Our target is a DUF1259 domain-containing protein from Bacillota: MSNSHSHCKSNSLCKEFAKILGAEIITSNKRVCAVAFTRNIRARILGRRTRSPLALSALFSFDIRSMDESGNALNLGETVILENEINDFITALRKEGILVTALHNHWLFDRPRLMYIHFESIDKPLDFAKKVARALRVLSVSQGQS

Our starting minibinder, 77 residues long: GREGFKRDFLAFYEAFTKKYPEAEGVLRFFLRTMERGGDPISDEEFRRDFRDFLIFAERFLSPEQMRELRAFLDRYQ

Computed backbone of the complex, before any changes:
């Protein structure tokens, strides 16, 4: 009973985390919730069109085992962004108190240039999700919108 | 190159996720990504994107699960 109840609560939290971020659940288990979406960027790598999540995803997670008594957990994010979005996105994340930890490219021969930004915080997972969702608004509105 | 990858992928997906229910989220994410683009996608493009996706999927799946995914892909090389 208690084990089933704990599993249901964790699954419910991950579903709400995904909902706030507009993302699909990738993994939801006793250790981690990981969710992702892809950005609708028409990108080429080595001259070939790619739709792959490897190139175009935004991925977010929280570590359930790191959650303390106040409900704060380790939250991680990594997001593909365009060069002209970098500074506004950094500003938006920093305004929410989220630490930006890496910014780099993955591919040498891409068009447009695909950059990858990583960020982290200790927050209640749903607070992190809301903060990131607000920050994501500075990116192109084409995040899977038709 | 082999034709029919997209058609056969759906049957494979159903059997694979039945065998490994915990892997459903990863593969559903791939399918939703391919559908979200809106443009028609060829068998070759779909197969190529799946190959690239396996690098992403390795972060979340077991070696056994990955071996089965690669084996399926290899049938269409």
């Amino acid at each position: 009973m208690s084990n089933s109840h704990s599993h249901c609560k964790s699954n419910s939290l991950c579903k709400e985390f995904a909902k706030i971020l507009g993302a699909e659940i990738i993994t939801s288990n006793k250790r981690v919730c990981a969710v992702a979406f892809t950005r609708n960027i028409r990108a080429r790598i080595l001259g070939r069109r790619t739709r792959s999540p490897l190139a175009l995803s935004a991925l977010f997670s929280f570590d359930i085992r790191s959650m303390d008594e106040s409900g704060n957990a380790l939250n991680l994010g990594e997001t593909v962004i365009l060069e002209n979005e970098i500074n506004d996105f950094i500003t938006a994340l920093r305004k929410e108190g989220i630490l930006v930890t890496a910014l780099h490219n993955h591919w040498l021969f891409d068009r447009p240039r695909l950059m990858y930004i990583h960020f982290e915080s200790i927050d209640k997972p749903l607070d992190f999700a809301k903060k990131v969702a607000r920050a994501l608004r500075v990116l192109s509105v084409s995040q899977g919108q038709s | 190159g082999r034709e029919g990858f997209k058609r056969d992928f759906l049957a494979f997906y159903e059997a694979f996720t039945k065998k490994y229910p915990e892997a459903e989220g990863v593969l559903r994410f791939f399918l939703r990504t391919m559908e979200r683009g809106g443009d028609p996608i060829s068998d070759e493009e779909f197969r190529r994107d799946f190959r690239d996706f396996l690098i992403f999927a390795e972060r979340f799946l077991s070696p056994e699960q990955m071996r089965e995914l690669r084996a399926f892909l290899d049938r269409y090389q």

The target's site combines strands carrying Glu24, Ile26 and Thr38, a helix with Pro53 and Leu54, and arginine-rich loops. The binder meets it mainly through its second and third helices and their connecting loop. Every structure and outcome here is a prediction, untested by experiment. Substitutions are always in the binder, and each round is compared with the running best.

We begin with p.Met34Gln + p.Arg36Gln, and predicted affinity falls. In helix 2, Met34 lies against the target's Arg51, and Arg36 against its Gly144. The variant cannot be placed reliably, so contacts offer no explanation.

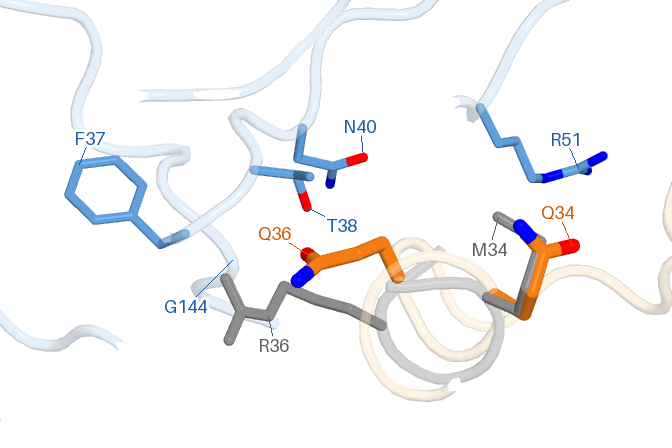
Here are p.Met34Gln + p.Arg36Gln on the earlier pose, near target Thr38, Asn40, Arg51 and Gly144, with old side chains gray, new ones orange and the target blue. Throughout, dashed lines are the polar contacts of just the one model drawn; a bond that most other predictions lack is treated as absent in the text.

Next, p.Phe30Tyr + p.Phe60Leu leaves a much weaker predicted binder. Phe30 only grazes the target's Pro53, while Phe60, in helix 3, covers its Ile26 and Leu59. Leucine may be too small there, but without a trustworthy pose we are guessing.

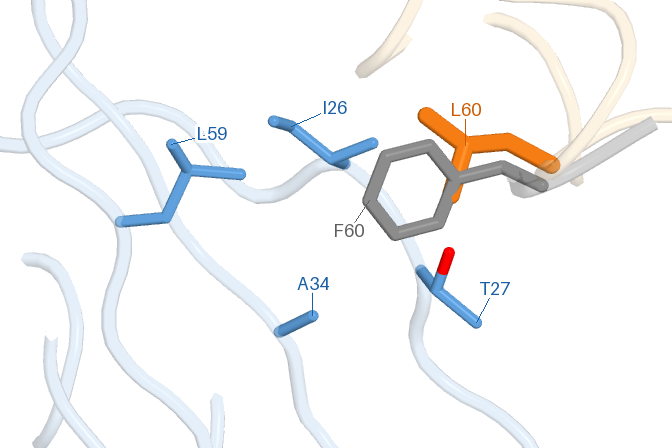
This is p.Phe60Leu beside target Ile26 and Leu59.

For p.Phe29Leu + p.Arg36Gln, the computed consequence is a large gain. The smaller Leu29 keeps most of the ring's contacts, including target Ile26, Ala36, Phe37 and Pro53. Gln36 leaves Gly144 and hydrogen-bonds to target Thr38 and Asn40. A neutral amide may suit these positively charged surroundings better, though the substitutions share the credit. This pair becomes the running best.

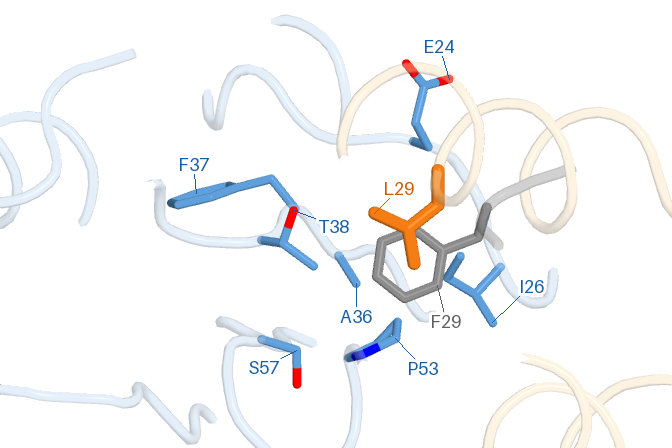
We see p.Phe29Leu among target Ile26, Ala36, Phe37 and Pro53.

Modelling suggests that with p.Arg28Gln + p.Arg32Leu the binder loses much affinity. Both helix 2 arginines form salt bridges with the target's Glu24, and Arg32 also bonds to its Gly22 backbone. The replacements merely touch Glu24, so lost charge pairing is the likely cost.

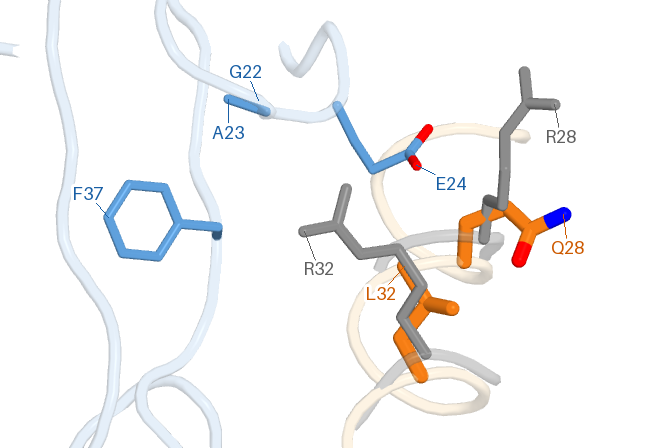
Here p.Arg28Gln + p.Arg32Leu appear beside target Gly22 and Glu24.

Should the binder carry p.Leu29Phe + p.Met34Arg, its affinity is expected to drop sharply. No dependable pose emerges. Restoring the ring may undo part of our gain, and arginine at 34 would bring positive charge toward the target's Arg51.

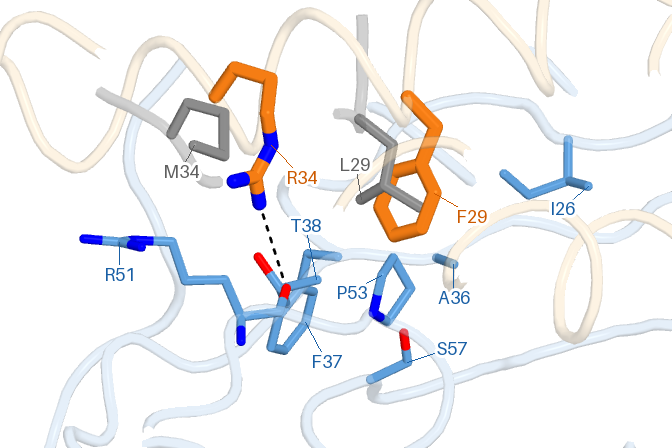
These are p.Leu29Phe + p.Met34Arg, with target Phe37, Arg51 and Pro53.

With p.Arg32Leu + p.Ile55Trp, we get a far weaker binder in the model. Leu32 again forfeits the salt bridge to target Glu24. In helix 3, Ile55 rests on the target's Leu54, whereas the bulky tryptophan finds no lasting contact. Either loss could matter.

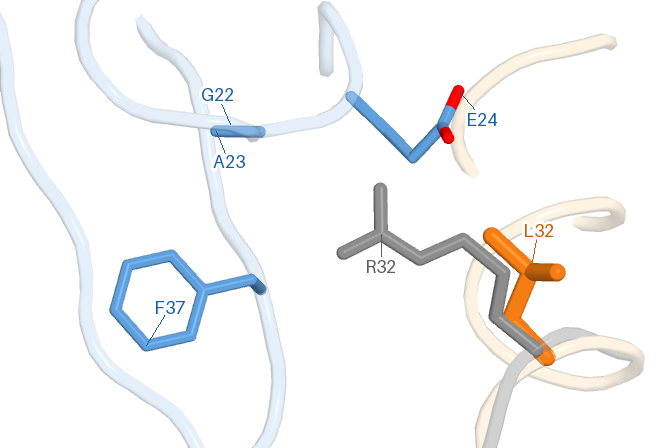
This view shows p.Arg32Leu near target Gly22 and Glu24.

For p.Asp49Tyr + p.Phe56Met, the predicted result is a large loss. Tyr49, in helix 3, still touches the target's Arg51 but lacks aspartate's salt bridge. Met56 keeps target Pro53 and lets go of Leu54, suggesting that a flexible chain covers this patch less well than a ring.

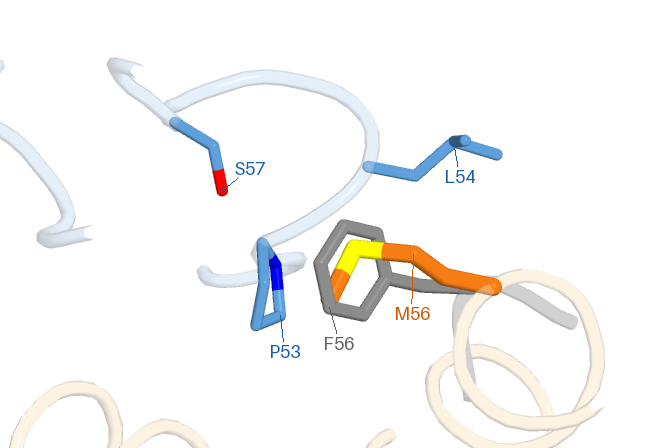
Here is p.Phe56Met beside target Pro53 and Leu54.

Modelling suggests that with p.Phe53Leu + p.Phe60Tyr the binder roughly retains its affinity. Leu53 stays on the target's Pro53 and adds a backbone bond to its Ser52. Tyr60 extends from target Ile26 to Thr27, Ala34 and Leu59. Polar contacts disappear elsewhere, perhaps offsetting this, and we keep neither substitution.

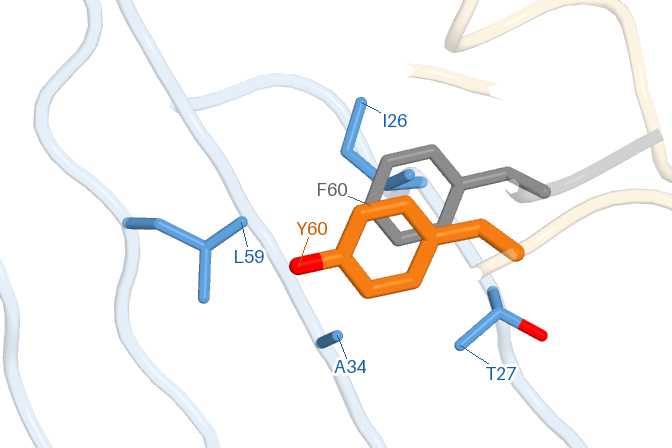
We see p.Phe60Tyr with target Ile26, Thr27, Ala34 and Leu59.

If the binder carries p.Val26Ile + p.Glu45Tyr, predicted affinity declines. The binder's new isoleucine, in helix 2, touches the target's Ile26 just as valine does. Tyr45, in helix 3, surrenders glutamate's salt bridge to target Arg51 and gains nothing steady, the more visible cost.

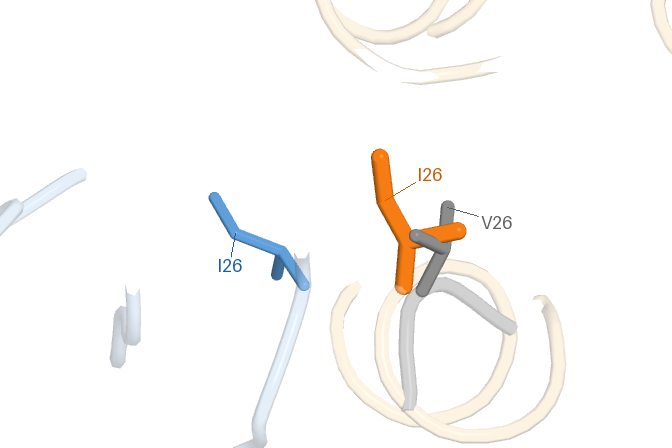
This is p.Val26Ile facing the target's Ile26.

Then p.Arg28Tyr + p.Phe60Val leaves a much poorer predicted binder, with no reliable placement. It removes a positive partner for the target's Glu24 and the ring over its Ile26, and we cannot separate the two effects.

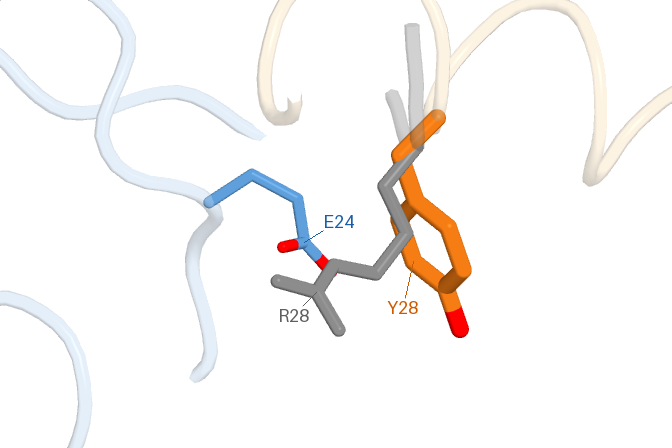
Here p.Arg28Tyr is laid onto the earlier pose, beside target Glu24.

For p.Val26Leu + p.Asp49Asn, the computed effect on binding is a gain. Leu26 keeps contact with the target's Ile26. Asn49 trades the salt bridge for hydrogen bonds to the backbone of target Arg51 and Ser52, and the binder's Met34 gains a backbone bond to Arg51. An amide both donates and accepts hydrogen bonds, which may suit this loop, though leucine could also contribute. This is now the running best.

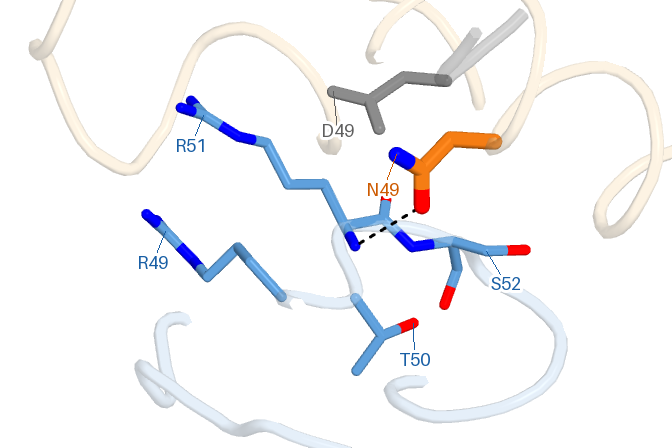
We see p.Asp49Asn along target Arg49, Thr50, Arg51 and Ser52.

In the model, p.Leu26Ile + p.Met34Gln costs the binder much of its affinity. Isoleucine still touches the target's Ile26. Gln34 adds a hydrogen bond to the target's Arg51 backbone but loses methionine's packing on that residue, apparently a poor exchange.

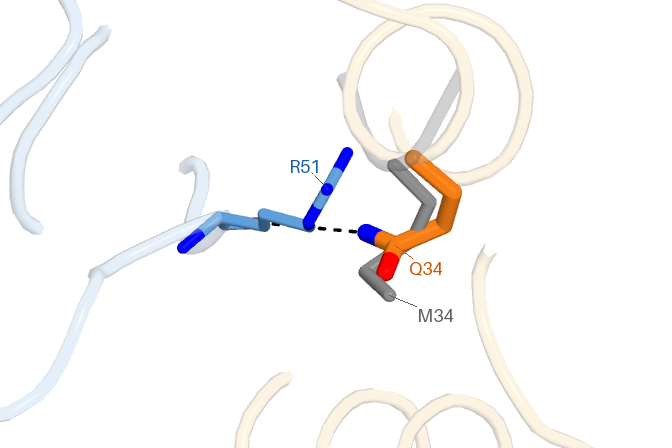
This view shows p.Met34Gln at target Arg51.

Should the binder carry p.Ile41Val + p.Arg48Tyr, predicted affinity holds about steady. Val41, in the connecting loop, still touches target Arg51. In helix 3, tyrosine replaces a like-charge encounter with packing on the target's Arg48, keeping the bond to its Arg49 backbone. That relief brings no evident benefit, and the running best stands.

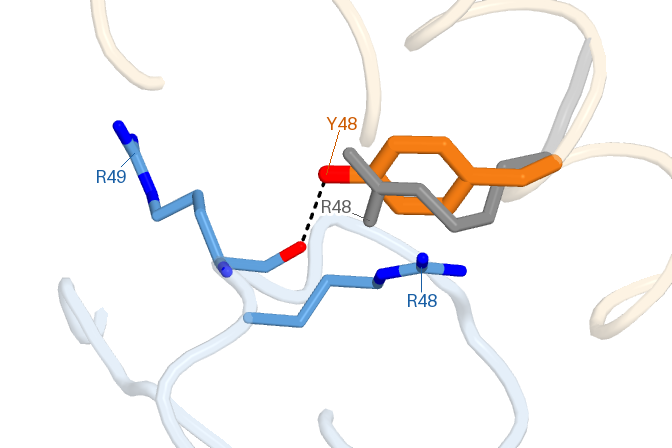
Here is p.Arg48Tyr beside the target's Arg48 and Arg49.

Now p.Met34Gln + p.Ile41Val makes a far weaker predicted binder. Both new side chains scarcely reach the target's Arg51, where the old ones lie against it. Since Val41 is tolerated in the previous round, suspicion falls on Gln34.

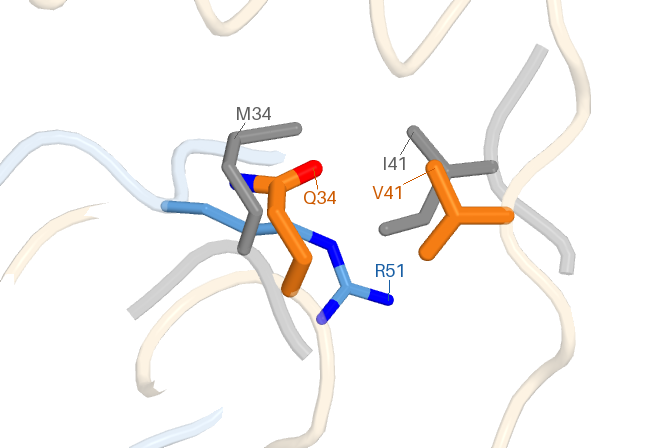
These are p.Met34Gln + p.Ile41Val around target Arg51.

For p.Met34Gln + p.Pro63Glu, the prediction is a large loss. Position 63, in helix 4, has no stable target contact either way. Gln34 keeps its contacts with target Arg51 this time, so lost packing there cannot be the whole story. The binder's Leu29 slips off target Glu24 and Ile26, hinting at a wider shift.

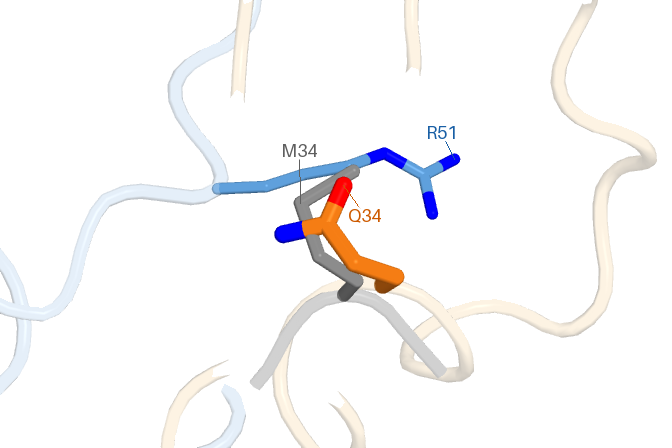
We see p.Met34Gln next to target Arg51.

Modelling suggests that with p.Arg32Lys + p.Asn49His affinity falls steeply. Lys32 preserves the salt bridge to target Glu24, but His49 loses the bonds to the backbone of target Arg51 and Ser52. The ring may fit that loop poorly, although lysine is not cleared.

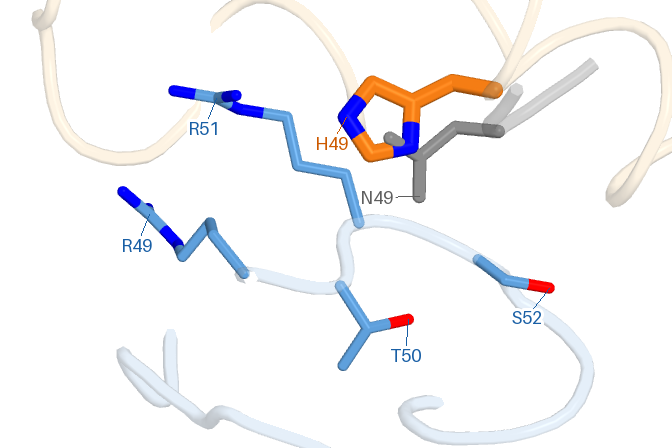
This is p.Asn49His by target Arg51 and Ser52.

The best design overall carries p.Val26Leu + p.Phe29Leu + p.Arg36Gln + p.Asp49Asn, and is predicted to bind far better than the start, with a confidently modelled interface.

Its sequence is: GREGFKRDFLAFYEAFTKKYPEAEGLLRLFLRTMEQGGDPISDEEFRRNFRDFLIFAERFLSPEQMRELRAFLDRYQ

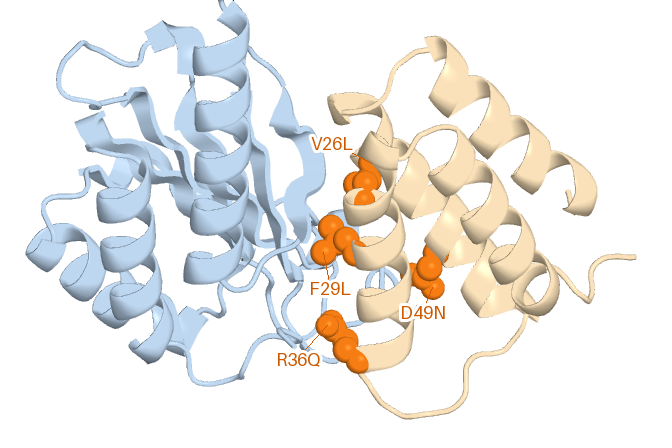
The whole final complex shows the target pale blue, the binder pale orange and the substituted side chains as orange spheres.

So what does this target want? Remembering that substitutions came in pairs, the predictions favor leucines at binder positions 26 and 29, against the target's strands, and arginines at 28 and 32 for its Glu24. They favor hydrophobic cover from 55 and 56 over target Leu54, and an aromatic ring at 60 over its Ile26. Along the target's loops, they favor amides at 36 and 49, with Met34, Asp39 and Glu45 around target Arg51. They disfavor removing those charge pairs, rings at 49, small aliphatic residues at 60 and, most consistently, replacing Met34.